Biochemist: The target is a bacterial TerB family tellurite resistance protein, or possibly one domain of it: MLDKFFALIADMAGERQETFEAGDYRVAAAALLVHVMTVDGDVAPVELAKLKIILSRGFTLGAHDTELLIEAATNAENEAVDLTTFTAVLVRKLDETERRRIVEMMWSLVLADGEAHEFEEAVVARAADLLGVPQAGAQRPEGV

The starting design is a 69-residue minibinder: PSKREIEVMIINLEMALDESEFLISKLRDRIANAPPSDTEEIFMFKTAISMLEMLIRMIKEEIKILEQQ

The predicted pose of the binder on its target:
Amino acid sequence: MLDKFFALIADMAGERQETFEAGDYRVAAAALLVHVMTVDGDVAPVELAKLKIILSRGFTLGAHDTELLIEAATNAENEAVDLTTFTAVLVRKLDETERRRIVEMMWSLVLADGEAHEFEEAVVARAADLLGVPQAGAQRPEGV
Amino acid sequence: PSKREIEVMIINLEMALDESEFLISKLRDRIANAPPSDTEEIFMFKTAISMLEMLIRMIKEEIKILEQQ
Repeated sequence: MLDKFFALIADMAGERQETFEAGDYRVAAAALLVHVMTVDGDVAPVELAKLKIILSRGFTLGAHDTELLIEAATNAENEAVDLTTFTAVLVRKLDETERRRIVEMMWSLVLADGEAHEFEEAVVARAADLLGVPQAGAQRPEGV
Repeated sequence: PSKREIEVMIINLEMALDESEFLISKLRDRIANAPPSDTEEIFMFKTAISMLEMLIRMIKEEIKILEQQ
């Protein structure tokens, strides 16, 4: 119901839909988030909802473009051999501040319930290391 | 509803709130950049903004109710 209303208003506003190509750094970043979310196998509805809001806010995307990004990221994650596929894209295209933002988005996702599984924490820590984001003295983001 | 279900409902409402604000921002940009002679188009944008502002008020009220549970 609201989705159709928002789509109509978006068309009125002249919003162009994003096209998320394989080399888009946002796809690589979202694929890391999808990987963390799916590492335990089961995806709860609350986890998917939080992924959507983190990506929408993190990349300033409307709701439909956020869904397109998640679709592209899920496809990329399914095809990838490991995390280095995505971290290599991010290291090449982003500076340290931007890469730190990606790691903060990952922490926001795993801490969404106030609880992070040990496996999820390990994945985020490894991704941060591969992105060259210092973890000594680093703090998990509060809230989200 | 369960605690987790309420949490999902609130997050979904927050996403609708964010989308409403995003679209208001875009419509305001369209008004600012529109030729003054496009009076009917500007009226449509302002009307859409008013509808989104009403929706935002309704969403905020619903979130408040859910947070009390």

How does it sit?

Structural biologist: Every structure and binding effect here is computed, not measured. The binder's first helix runs from the target's Val46 and Ile53, past Arg57 and the loop around Gly62, to Phe6, Ile9, Ala10, Met12 and Ala13. Its second helix covers the target's Leu2, Phe5, Phe6 and Met12. Salt bridges join binder Arg4, Glu7 and Asp18 to target Asp113, Lys50 and Arg57, respectively.

Biochemist: Is L27F deleterious to binding?

Structural biologist: Yes, severely, in the prediction. Leu27, on the first helix, rests against the target's Met12 and Ala13. With phenylalanine there, no reliable bound arrangement emerges, perhaps because the ring is too bulky for that spot.

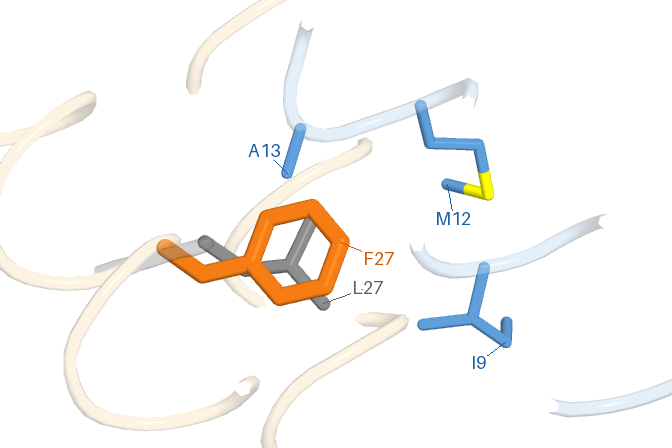
L27F near target Ile9, Met12 and Ala13, with the old side chain gray, the new one orange and target residues blue. Each close-up shows one of several predicted models, with close polar atoms joined by dashes; a bond that most other predictions lack is treated as absent in the text.

Biochemist: In what direction, if any, would M51A move binding?

Structural biologist: Neither way; predicted binding stays about level, so we keep methionine. Met51, on the second helix, lies against the target's Phe5, which alanine hardly reaches. Binder Leu27 picks up target Ile9, possibly compensating.

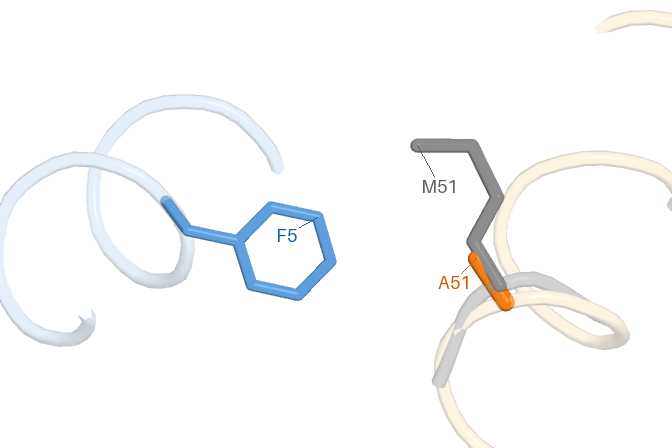
M51A beside target Phe5.

Biochemist: Does a variant with M15E and D18K bind less or more avidly than the running best?

Structural biologist: Far less avidly, by prediction. Midway along the first helix, Met15 packs against target Lys52 and Ile53, and Asp18 pairs with target Arg57. The variant has no convincing docked position. A charge replacing a greasy contact could be responsible, as could lysine facing arginine.

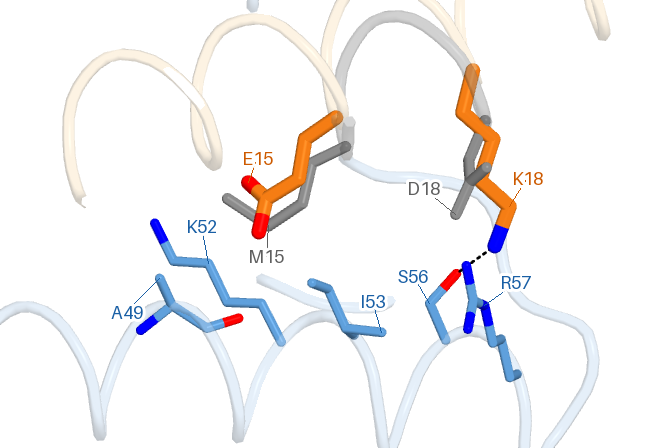
M15E and D18K with target Ala49, Lys52, Ile53, Ser56 and Arg57.

Biochemist: Suppose we introduce R4E. What happens to binding?

Structural biologist: Predicted binding increases, and this becomes the running best. Near the start of the first helix, the salt bridge from Arg4 to target Asp113 gives way to Glu4 lying against target Val46. Binder Ile11 also gains target Ile53. The extra packing may outweigh an exposed ion pair, and glutamate generally suits a helix's amino end.

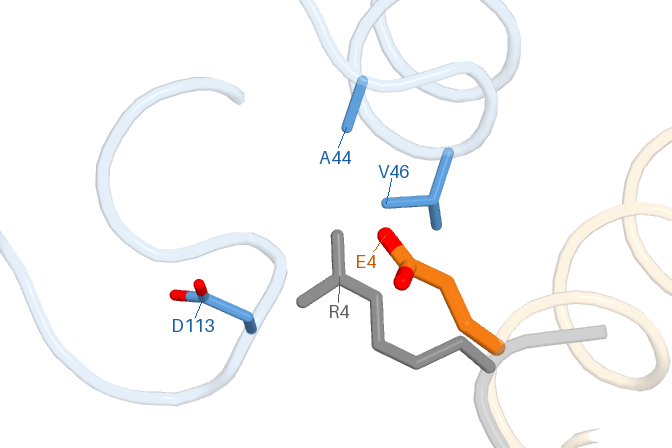
R4E with target Ala44, Val46 and Asp113.

Biochemist: Does L23V harm binding?

Structural biologist: Yes, it is predicted to. Leu23 spans the target's Phe6, Ile9 and Ala10, whereas the shorter valine meets Ile9 and Met12. The binder shifts, and its Ala16 and Glu19 also lose Phe6. New salt bridges from binder Lys26 and Arg30 to target Glu15 apparently cannot make up for that.

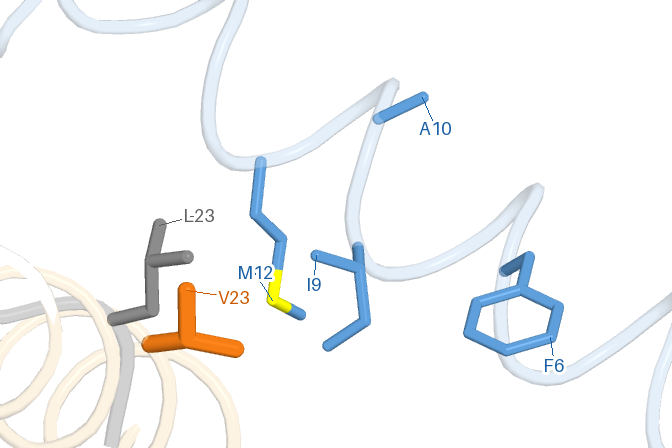
L23V with target Phe6, Ile9, Ala10 and Met12.

Biochemist: Which way, if any, do A16D and M44K together move binding?

Structural biologist: Upward in the model, and both carry forward. Ala16 touches target Phe6, and Asp16 reaches Leu2 as well. On the second helix, Lys44 gives up most of methionine's contact with target Met12, while binder Glu7 and Ile11 lose target Lys50. The added reach at position 16 may help, but this step cannot separate the mutations.

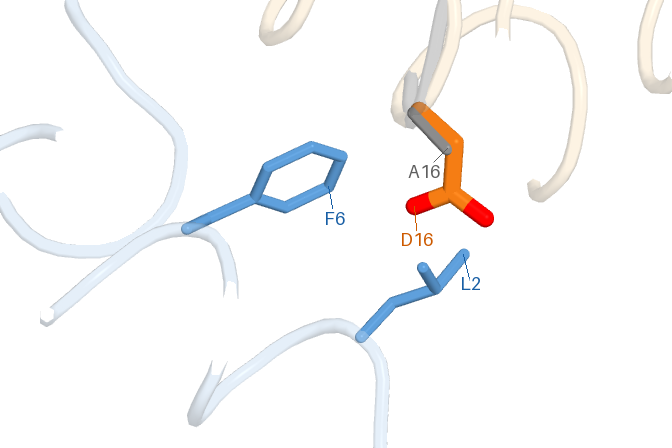
A16D beside target Leu2 and Phe6.

Biochemist: Is the D16P variant a less or more avid binder than the running best?

Structural biologist: Much less avid, as computed. Proline keeps target Phe6 but loses Leu2. Binder Glu7 and Ile11 also let go of target Val46 and Ile53, though other contacts form. Proline lacks the amide hydrogen a helix needs, so it probably distorts the main binding helix.

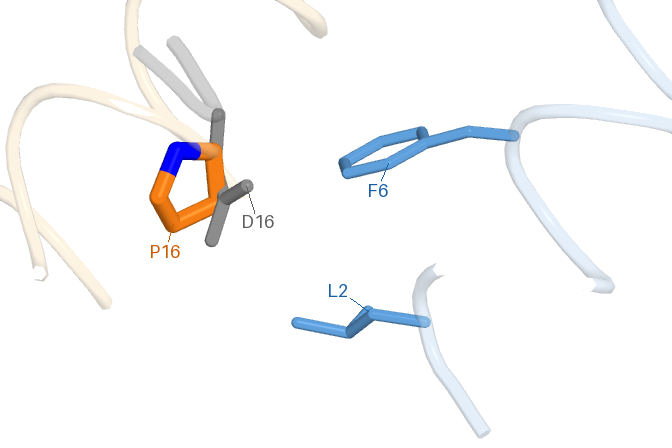
D16P beside target Leu2 and Phe6.

Biochemist: What happens with V8H and F45Q?

Structural biologist: Predicted binding falls sharply. Val8 sits against target Pro45 and Val46, while Phe45, on the second helix, covers target Met12. The variant finds no dependable placement. Both mutations put polar groups at hydrophobic contacts, so either could be the cause.

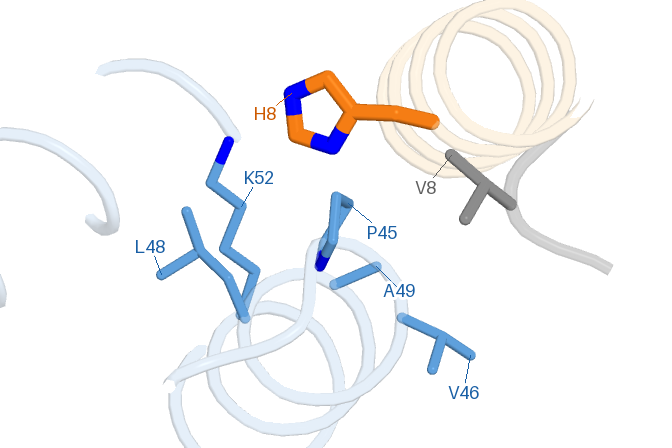
V8H with target Pro45, Val46, Leu48, Ala49 and Lys52.

Biochemist: Is combining E19R with L23F deleterious?

Structural biologist: Yes, according to the prediction. Glu19 touches target Phe6 and hydrogen-bonds to the backbone of target Ala63. Arginine trades that bond for a salt bridge to target Asp3, still touching Phe6 and Ala63. Phe23 keeps leucine's partners, but binder Leu27 loses target Ile9 and binder Leu52 loses Phe6. Crowding is plausible, though neither mutation can be singled out.

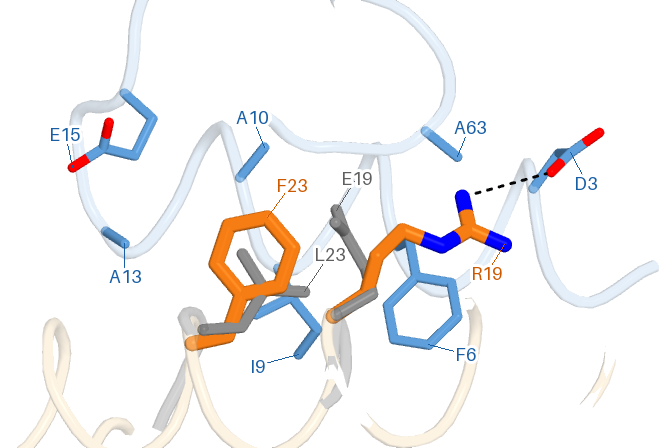
E19R and L23F with target Asp3, Phe6, Ile9, Ala10, Ala13, Glu15 and Ala63.

Biochemist: In what direction does E19K alone take binding?

Structural biologist: Downward, in the calculation. Lysine touches target Phe6 and Gly62 and bonds to the backbone of Thr60 instead of Ala63. Contacts grow around target Ala63 and Thr66, but binder Glu7 and Val8 lose target Val46, and Val8 loses Pro45. A positive charge here may reseat the helix at the expense of its amino end.

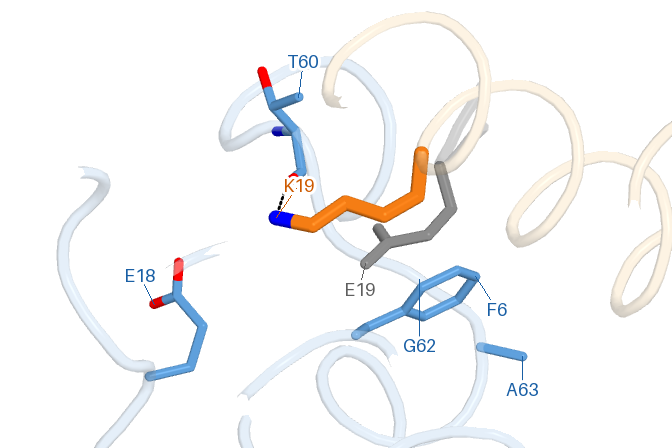
E19K with target Phe6, Glu18, Thr60, Gly62 and Ala63.

Biochemist: With E7A and I11A, is binding less or more avid than for the running best?

Structural biologist: Less avid, the model says. Glu7 lies against target Val46, and Ile11, a turn along, against target Ala49 and Ile53. The alanines scarcely reach these partners, and binder Val8 loses Val46 too. Gains farther along the helix seem insufficient to replace this packing.

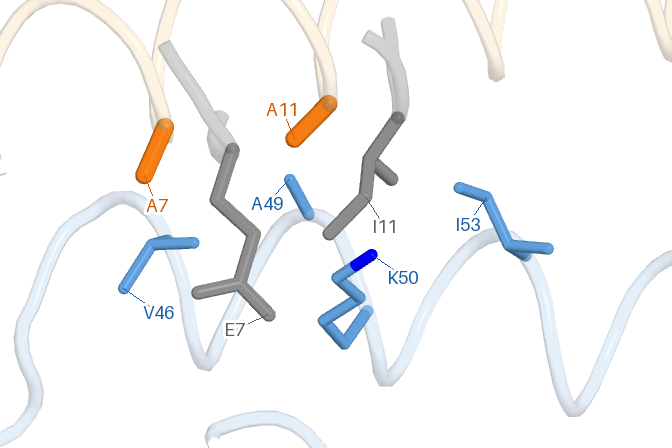
E7A and I11A with target Val46, Ala49, Lys50 and Ile53.

Biochemist: Say we introduce F22A. What follows?

Structural biologist: Predicted binding stays put, and phenylalanine remains. Phe22 leans on Glu15 in a target loop, while alanine has no lasting partner. Binder Glu19 loses its backbone bond, but binder Glu7 and Ile11 regain target Lys50, and Val8 adds target Ala49. A ring against a charged loop residue may contribute little.

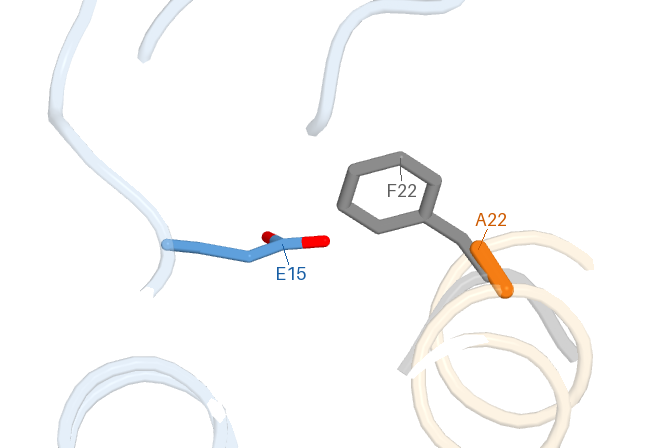
F22A beside target Glu15.

Biochemist: Is E14D detrimental?

Structural biologist: Yes, predicted binding weakens. Either acid at this first-helix position only grazes target Ile53 and Arg57, and binder Glu7 and Ile11 even regain target Lys50. The contacts don't explain the loss; aspartate's poorer helix-forming tendency might.

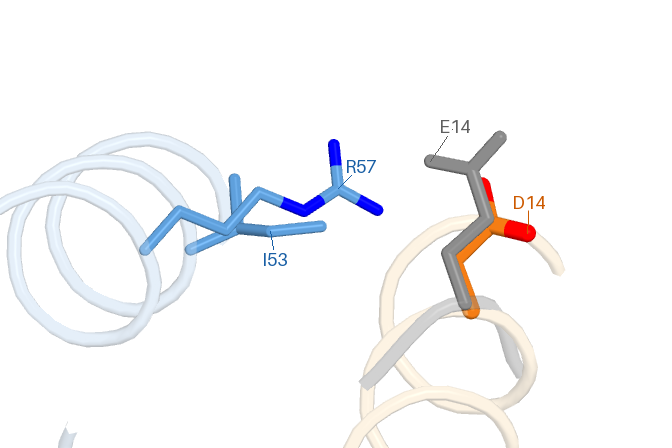
E14D near target Ile53 and Arg57.

Biochemist: Where do D16M and E19Y together move binding?

Structural biologist: Nowhere much in the prediction, so the running best stands. Met16 touches target Leu2 and Phe6, as aspartate does. Tyr19 keeps Phe6 and adds target Gly62, without the bond to Ala63. Other contacts are gained and lost, and the two mutations could be individually neutral or cancel out.

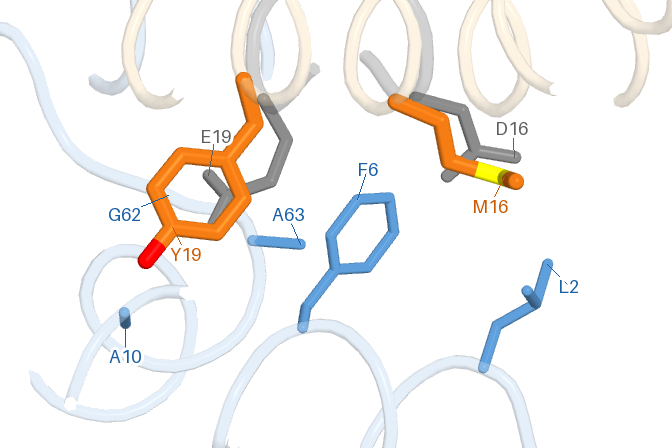
D16M and E19Y with target Leu2, Phe6, Ala10, Gly62 and Ala63.

Biochemist: Does a variant with K26L and K44M bind less or more avidly than the running best?

Structural biologist: About equally avidly, as modelled, and neither is kept. Leu26 retains lysine's contact with target Glu15 and adds Ala13, while Met44 restores packing against target Met12. More hydrophobic contact at this edge brings no evident net benefit.

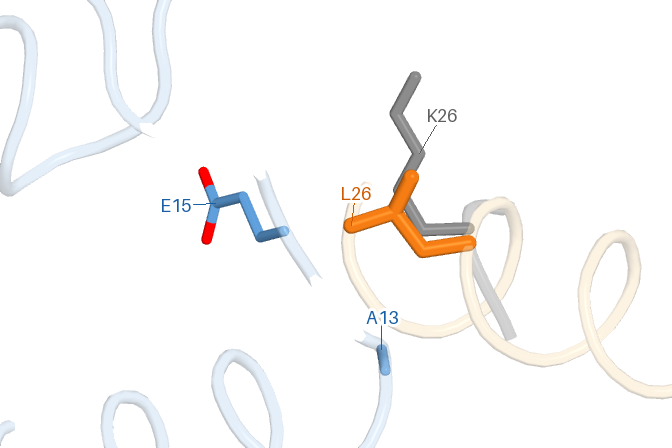
K26L beside target Ala13 and Glu15.

Biochemist: And if we introduce E14F with M51Y?

Structural biologist: Computed binding decreases greatly. Like glutamate, Phe14 merely brushes target Ile53 and Arg57. Tyr51 largely loses methionine's contact with target Phe5, and binder Ile11 loses Ile53. Neither ring finds useful packing, but these modest changes don't fully explain so large a drop.

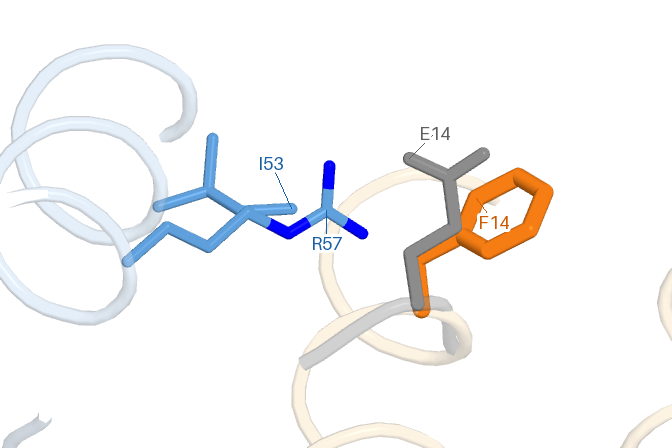
E14F near target Ile53 and Arg57.

Biochemist: Is E19Y by itself deleterious?

Structural biologist: No, it is predicted to be advantageous, and it joins the running best. Tyrosine gives up the bond to target Ala63 and lies against target Phe6 and Gly62, where a neutral ring plausibly fits better than a charge. Binder Glu7, Val8 and Met15 gain target Lys50, Ala49 and Thr66, respectively, although binder Leu27 loses Ile9 and Leu52 loses Phe6. Since adding D16M erases the benefit, aspartate appears preferable at position 16.

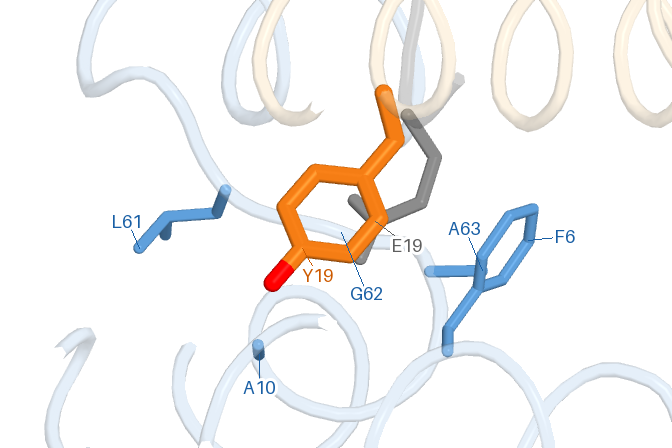
E19Y with target Phe6, Ala10, Leu61, Gly62 and Ala63.

Biochemist: In what direction, if any, would L23I move binding?

Structural biologist: Steeply downward, by prediction. Isoleucine keeps target Ile9 and Ala10 but loses Phe6, though binder Leu52 gains Ile9. Like valine, it branches next to the backbone and misses Phe6, which suggests that leucine's shape matters beyond its hydrophobicity.

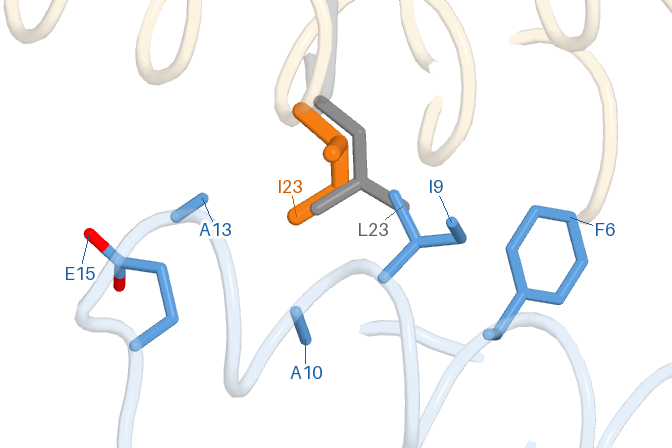
L23I with target Phe6, Ile9, Ala10, Ala13 and Glu15.

Biochemist: Do E7L and M51K give less or more avid binding than the running best?

Structural biologist: Less avid, in the model. Leu7 keeps target Val46 but cannot form glutamate's salt bridge to Lys50. Lys51 still touches target Phe5, now bringing a charge near a hydrophobic surface. Either could cost binding.

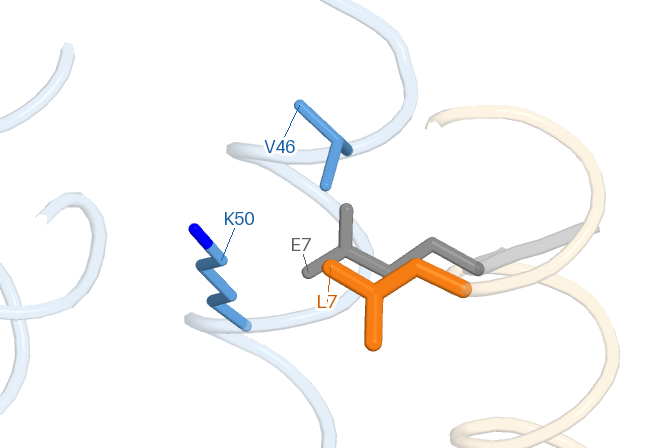
E7L beside target Val46 and Lys50.

Biochemist: Which design comes out best overall?

Structural biologist: The one carrying R4E, A16D, E19Y and M44K. It has a confidently modelled interface and is predicted to bind far better than the start: PSKEEIEVMIINLEMDLDYSEFLISKLRDRIANAPPSDTEEIFKFKTAISMLEMLIRMIKEEIKILEQQ

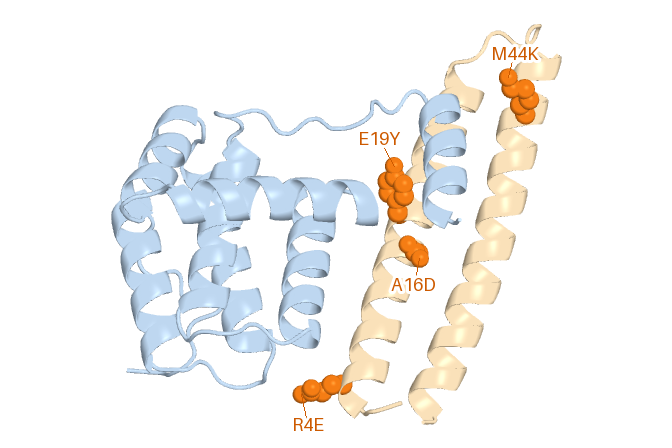
The final complex, with the target pale blue, the binder pale orange and the side chains that differ from the start as orange spheres.

Biochemist: So what does this target want from a binder?

Structural biologist: The predictions favor a long, unbroken helix covering two hydrophobic patches. At target Phe6, Ile9, Ala10, Met12 and Ala13, they favor leucines at binder positions 23 and 27, with Tyr19 between Phe6 and the Gly62 loop and Asp16 alongside. At target Pro45, Val46, Ala49 and Ile53, they favor nonpolar Val8, Ile11 and Met15, flanked by Glu7 and Asp18 facing target Lys50 and Arg57, though that evidence comes from paired mutations. Glutamate is preferred at binder positions 4 and 14.

The second helix adds hydrophobic cover through Phe45 on target Met12 and Leu52 and Leu55 around target Phe5. Binder Phe22 and Met51 can each shrink to alanine at little predicted cost. The predictions argue against proline at 16, positive charge at 19, valine or isoleucine at 23, phenylalanine at 27, and charged or polar replacements for the nonpolar residues over the Val46 to Ile53 patch.